Designing a nanobody against ferrous iron transport protein A

An exposed beta sheet poses an awkward chemical problem. Apolar side chains lie among polar ones and bare backbone groups, so a binder must cover the former while replacing the hydrogen bonds that the latter make with water. Our site, on ferrous iron transport protein A from Celerinatantimonas, is made of such strands and their neighboring loops.

Target sequence: MTNQATQTGAPQTIKQMQLGNQAVIIKINGTFQQIQRIQMLGLRKGGHIKVVHGPGRRGAVVQSGGARIALGKEIIEQIEVTPINVQEDQTR

Starting nanobody: QVQLQESGGGLVQPGGSLRLSCAASGTDADLLSAGWYRQAPGKERELVASILSDGRTLYAESVEGRFTISRDNVKNTLYLQMNSLKPEDTAMYYCRDYVSQSWGQGTQVTVSS

In silico complex, binder last:
């Protein structure tokens, strides 16, 4: 990828994922009501996601447990993840 | 805080088998979503296999069909069964707990005649 995967200590969220990337949810930030809504969509700590559209300024679509879940631009900044896909290295 | 300890590495001939173990201990050490990575000298650490909270498994293309990841929830232990080993599988193997972002210290696997 042209974009280097820089791990500078900032938490990675869905917003920093690229199309086709997979990750595990490690933390959901926000108000209690916001967190509850995200969990009701089926997204919870330890859950797997794959980005199937975006991320972009309008948000992203992720696949989790066989379901596709549309997430707005604010929500994709609130879900911290551990990436689990093999990143193509620094060949570029 | 989760602590991870790998074991089971060693020297093996091509075509041989090894079983790696990763014991988790500490608070909330359930390996809810976890995996194995490897790093050969001069290369970046790469994903080998993952086991997810719903029990699904994911494998790197280079190991699919030869390696099997599994988890024992009673013992809080992650396993990697490695069959049909090739010289290119030579690497330091690390387990990772995705939720805590913890890494083990690694166990060396060397496949050589």
């Amino acid at each position: 990828m042209t974009n280097q995967a820089t791990q500078t200590g900032a938490p990675q969220t869905i917003k920093q994922m690229q199309l086709g990337n997979q990750a595990v949810i490690i933390k959901i930030n926000g108000t209690f009501q916001q967190i509850q809504r995200i969990q009701m969509l089926g997204l919870r700590k330890g859950g797997h996601i794959k980005v199937v559209h975006g991320p972009g300024r309008r948000g992203a679509v992720v696949q989790s447990g066989g379901a596709r879940i549309a997430l707005g631009k604010e929500i994709i900044e609130q879900i911290e993840v551990t990436p689990i896909n093999v990143q193509e290295d620094q060949t570029r | 805080q989760v602590q991870l300890q790998e074991s089971g590495g060693g020297l093996v001939q091509p075509g041989g088998s090894l079983r790696l173990s990763c014991a988790a201990s500490g608070t909330d050490a359930d390996l809810l979503s976890a995996g194995w990575y490897r790093q050969a000298p001069g290369k970046e650490r790469e994903l080998v296999a993952s086991i997810l909270s719903d029990g699904r498994t994911l494998y790197a293309e280079s190991v699919e069909g030869r390696f099997t990841i599994s988890r024992d929830n009673v013992k809080n232990t992650l396993y990697l069964q490695m069959n049909s080993l090739k010289p290119e599988d030579t690497a330091m193997y690390y387990c990772r707990d995705y939720v805590s972002q913890s890494w083990g210290q690694g166990t060396q696997v060397t496949v050589s005649s």

All structures and binding outcomes here are computational predictions, and none has been measured. Numbering runs sequentially along each chain, without an antibody scheme.

At the start, the binder's Leu32, Ser33 and Ser53 gather around target Gly46, and its Leu52 rests on target His48. Binder Tyr98 lies across target Val24, Thr82 and Ile84. Each step edits the best design so far, which we call the template.

Step 1. S50D likely makes the nanobody a far looser binder than the template, by prediction. In CDR2, Ser50 only grazes target Ile84, and with aspartate the binder cannot be placed reliably. A plausible reason is the cost of stripping water from a carboxylate beside an apolar side chain. Ser50 stays.

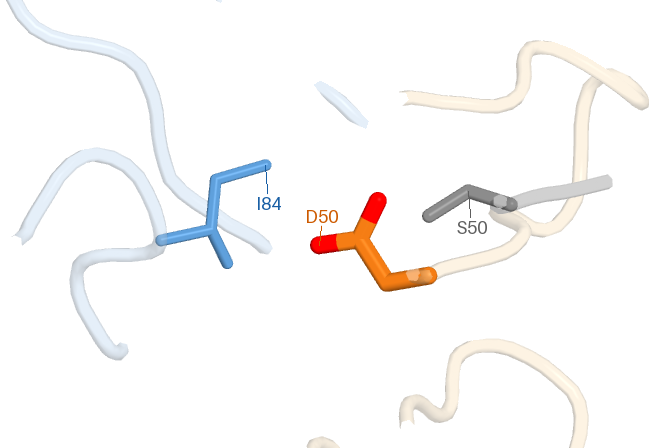
S50D beside target Ile84, with the old side chain gray, the new one orange and target residues blue. Here and below, any dashes link polar atoms that lie close in one sampled model; the description keeps to bonds found in a majority of the models.

Step 2. Following L58H, the binder is expected to hold the target much less tightly. Leu58 of CDR2 brushes target Gln22, His48 and Ile84, while the histidine variant has no dependable pose. The polar ring may suit this spot poorly, though such light contacts hardly explain so large a loss. We keep leucine.

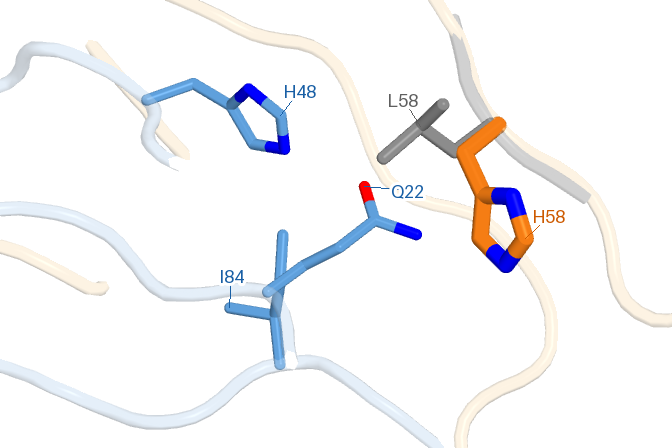
L58H laid onto the template's pose, with target Gln22, His48 and Ile84.

Step 3. Taken on its own, V99I appears to favor binding in the model. Val99 of CDR3 rests on target Lys45, and isoleucine, one carbon larger, also reaches target Ile26. The pose adjusts, so that binder Ser53 settles against target Gly46 and binder Gln101 leaves Ile26. Pairing two apolar side chains probably accounts for the gain. V99I enters the template.

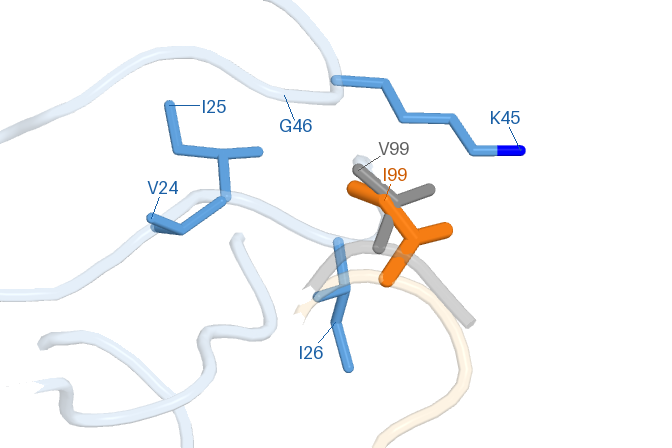
V99I with target Val24, Ile26, Lys45 and Gly46.

Step 4. I'd call L58Y a predicted loser for binding. Tyrosine turns leucine's glancing contacts into packing and a hydrogen bond with target Gln22. But the binder moves, and its Ser53 and Ile99 lose their packing on target Gly46 and Ile26, while its Gln101 returns to Ile26. The new bond seems not to repay what is disturbed elsewhere, and the edit is dropped.

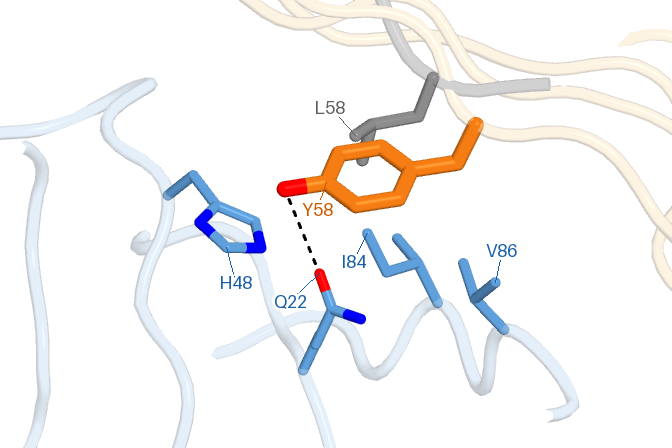
L58Y with target Gln22, His48, Ile84 and Val86.

Step 5. R96K likely loosens binding relative to the template, as computed. Arg96 of CDR3 hydrogen-bonds to the backbone of target Pro83. In a shifted pose, lysine bonds instead to the backbone of target Thr8 and Gly9, and target Thr82 loses its backbone bond with binder Tyr98 and its packing with binder Gln101. The charge is conserved, so arginine's reach and bonding geometry probably matter. Arg96 stays.

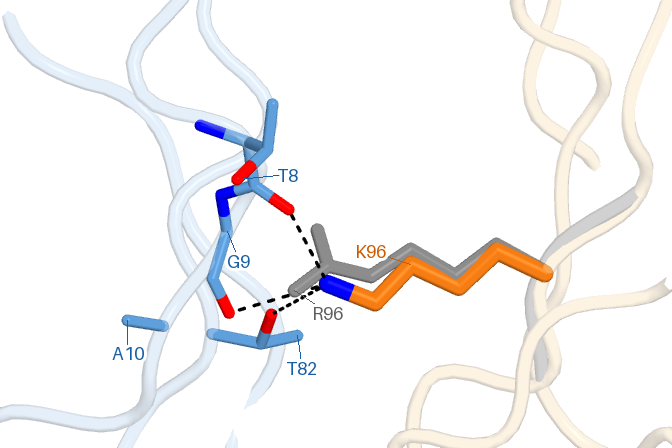
R96K, with the earlier binder laid onto the new pose, near target Thr8, Gly9, Ala10 and Thr82.

Step 6. Following L32K, the binder is predicted to bind about as tightly as the template. Leu32 of CDR1 leans on target Lys45, whereas lysine finds no lasting partner, perhaps avoiding the like charge. Elsewhere, binder Leu47 and Gln101 gain packing as Ser53 and Ile99 lose some, and these changes may cancel. The template is unchanged.

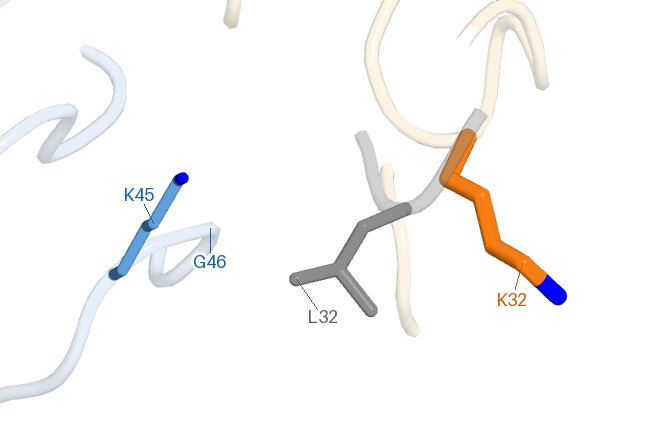
L32K with target Lys45 and Gly46.

Step 7. By itself, S33F appears to disfavor modelled binding strongly. Ser33 of CDR1 fits against target Val24 and Gly46 and hydrogen-bonds to the Gly46 backbone. Phenylalanine removes the hydroxyl and adds a ring for which there is probably no room, and no convincing complex emerges. Serine remains.

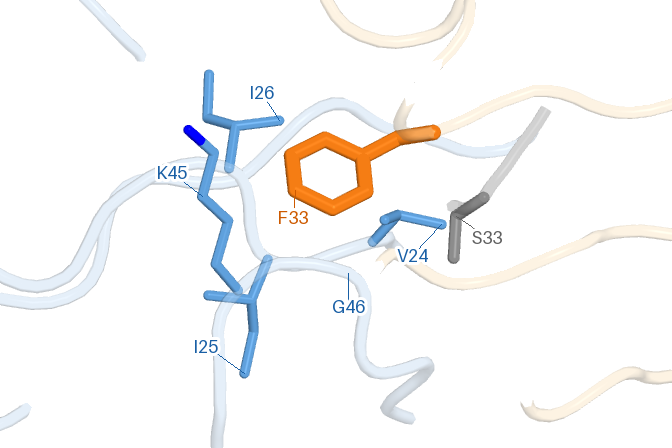
S33F with target Val24, Ile26, Lys45 and Gly46.

Step 8. I'd call S53N a winner for predicted binding. Ser53 of CDR2 hydrogen-bonds to the backbone of target Gly46. Asparagine still lies against Gly46 but bonds to the backbone of target Lys45. Its longer amide may meet the target's main chain at a better distance or angle. S53N joins V99I in the template.

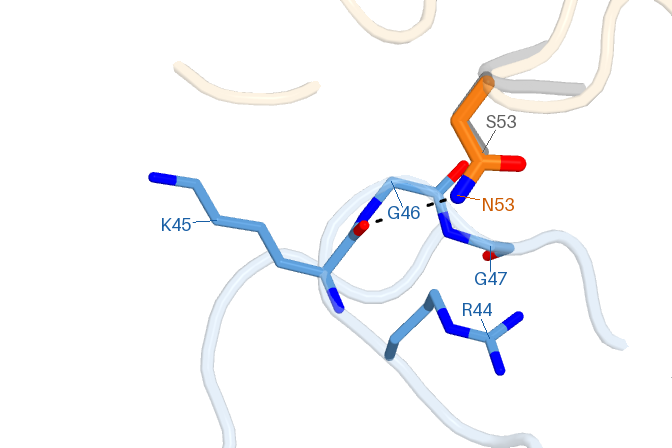
S53N with target Arg44, Lys45, Gly46 and Gly47.

Step 9. Y59P likely leaves the binder neither tighter nor looser in the prediction. Neither residue at this CDR2 position holds a contact with the target, which may be why so drastic an edit is tolerated. Binder Glu44 comes near the like-charged target Asp89, without evident net cost. We retain Tyr59.

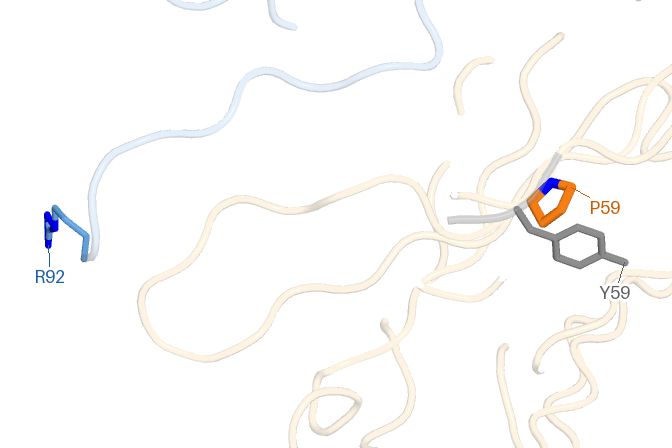
Y59P with target Arg92.

Step 10. Following Y98V, binding is expected to be far weaker. Tyr98 of CDR3 covers target Val24, Thr82 and Ile84 and makes a backbone hydrogen bond to Thr82. Valine is presumably too short to span this patch, and the variant has no trustworthy pose. The edit is discarded.

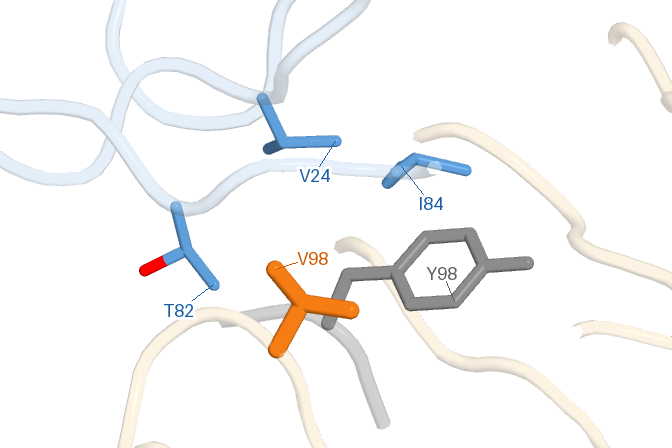
Y98V with target Val24, Thr82 and Ile84.

Step 11. Taken alone, L58S appears to weaken computed binding greatly. In the current template, Leu58 sits against target His48. Serine keeps no stable contact, the binder shifts, and its Leu32 parts from target Lys45. This suggests that leucine helps to set the orientation of the whole binder, and it stays.

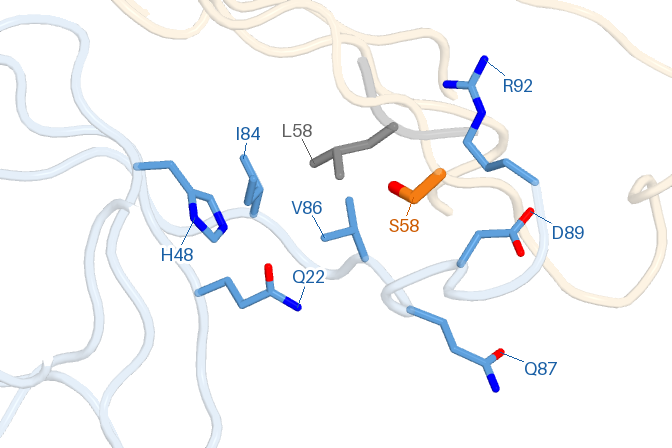
L58S with target residues including Gln22, His48 and Ile84.

Step 12. I'd call Y98I a heavy loser for predicted binding. As with valine, no reliable pose replaces the one in which tyrosine covers target Val24, Thr82 and Ile84. Hydrophobicity alone seems insufficient, since a branched chain lacks the broad face of a ring. Tyr98 remains.

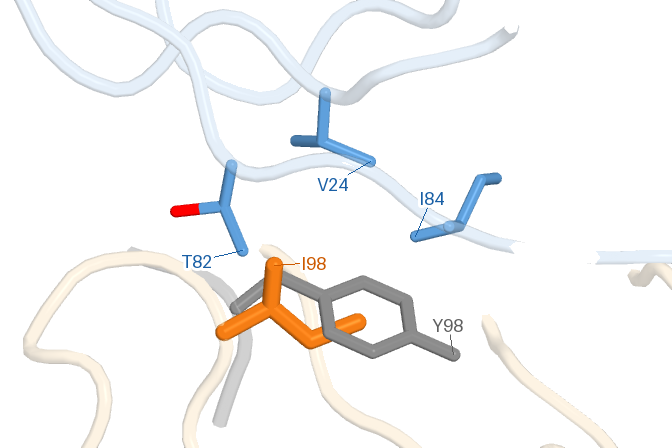
Y98I with target Val24, Thr82 and Ile84.

Step 13. Y98F likely leaves modelled affinity about where the template has it. Phenylalanine preserves the packing against target Val24, Thr82 and Ile84, along with the backbone bond to Thr82. Together with steps 10 and 12, this implies that the ring does the work and the hydroxyl is dispensable. With no gain, the template keeps tyrosine.

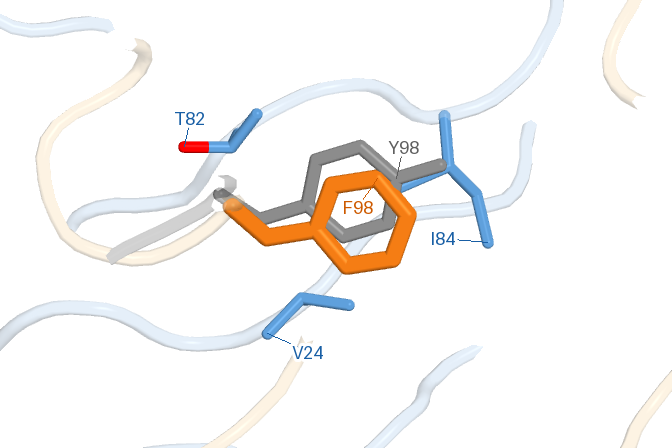
Y98F with target Val24, Thr82 and Ile84.

Step 14. Following L58T, the binder is predicted to grip much less tightly. Threonine gives up target His48 and only skims target Gln22. As the pose moves, binder Leu32 leaves target Lys45, and binder Ser33 loses both its packing and its hydrogen bond with target Gly46. A short polar residue in CDR2 thus seems to unseat CDR1. The template stands.

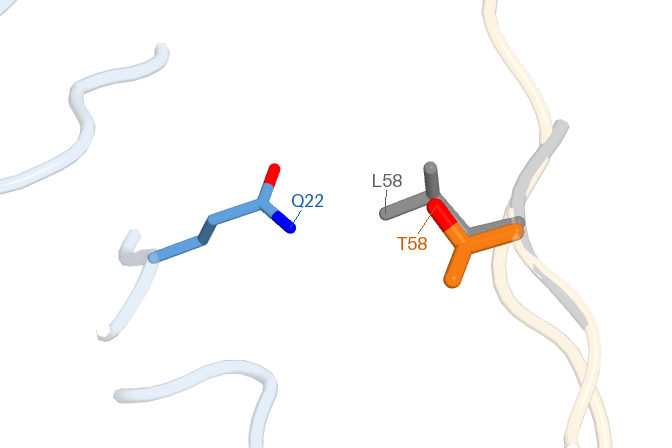
L58T, with the earlier binder laid onto the new pose, near target Gln22.

Step 15. On its own, L58N appears strongly unfavorable for computed binding. Asparagine also trades target His48 for a faint touch on target Gln22. The binder shifts, losing the packing of its Leu32 on target Lys45 and its Ser33 on target Gly46, as well as the bond from its Asn53 to Lys45. Asparagine resembles leucine in outline, so apolar character probably counts as well as shape. Leu58 stays.

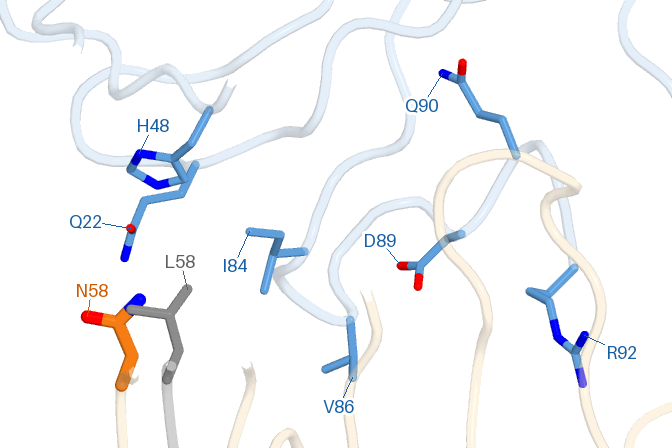
L58N with target residues including Gln22, His48 and Ile84.

Step 16. I'd call R96P a loser by a wide margin in the prediction. Arginine's hydrogen bond to the backbone of target Pro83 is beyond proline, and the variant cannot be positioned with confidence. Proline may also distort the base of CDR3. We keep arginine.

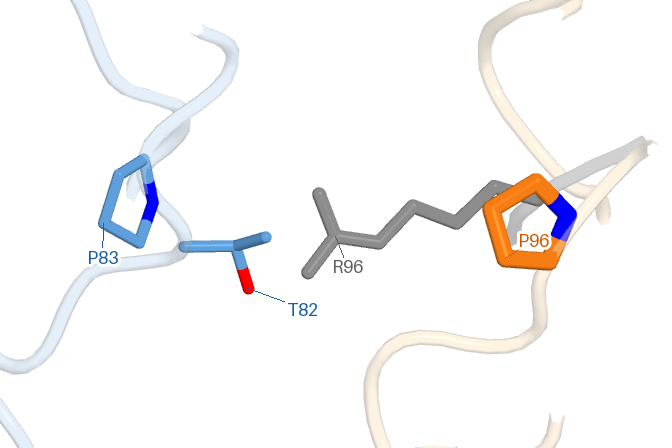
R96P laid onto the template's pose, with target Thr82 and Pro83.

Step 17. L52F likely makes a far tighter binder than the template, as modelled. Leu52 of CDR2 rests on target His48 alone. Phenylalanine keeps that contact and extends to target Val24 and Ile84, which binder Tyr98 also covers. The two rings probably bury this apolar patch more completely. L52F is carried forward.

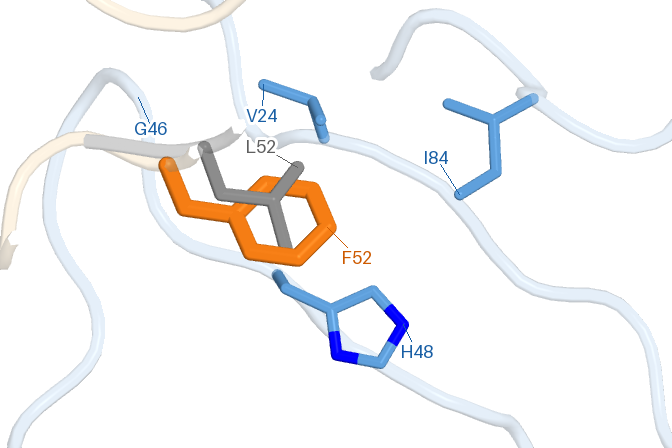
L52F with target Val24, Gly46, His48 and Ile84.

The best design overall is L52F+S53N+V99I. Its interface is modelled with confidence, and it is predicted to bind far better than the starting nanobody.

Final sequence: QVQLQESGGGLVQPGGSLRLSCAASGTDADLLSAGWYRQAPGKERELVASIFNDGRTLYAESVEGRFTISRDNVKNTLYLQMNSLKPEDTAMYYCRDYISQSWGQGTQVTVSS

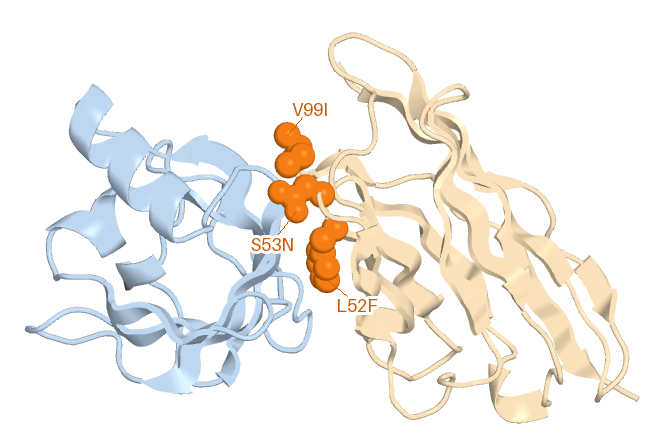
The final complex, with the target pale blue, the binder pale orange and the side chains of L52F+S53N+V99I as orange spheres.

What does this target want from a binder? The predictions favor aromatic cover for target Val24 and Ile84, supplied by phenylalanine at binder position 52 and tyrosine or phenylalanine at 98. On the flanks they favor aliphatic side chains, with binder Ile99 against target Ile26 and Lys45, and binder Leu58 against target His48. They also favor hydrogen bonds to the target's backbone, from the small Ser33 to target Gly46, from Asn53 to target Lys45, and from Arg96 to target Pro83.

Binder positions 32 and 59 each tolerate the one edit tried. The changes to avoid, on these predictions, are a carboxylate at 50, a bulky ring at 33, a more polar residue at 58, loss of the ring at 98, and replacement of Arg96, even by lysine.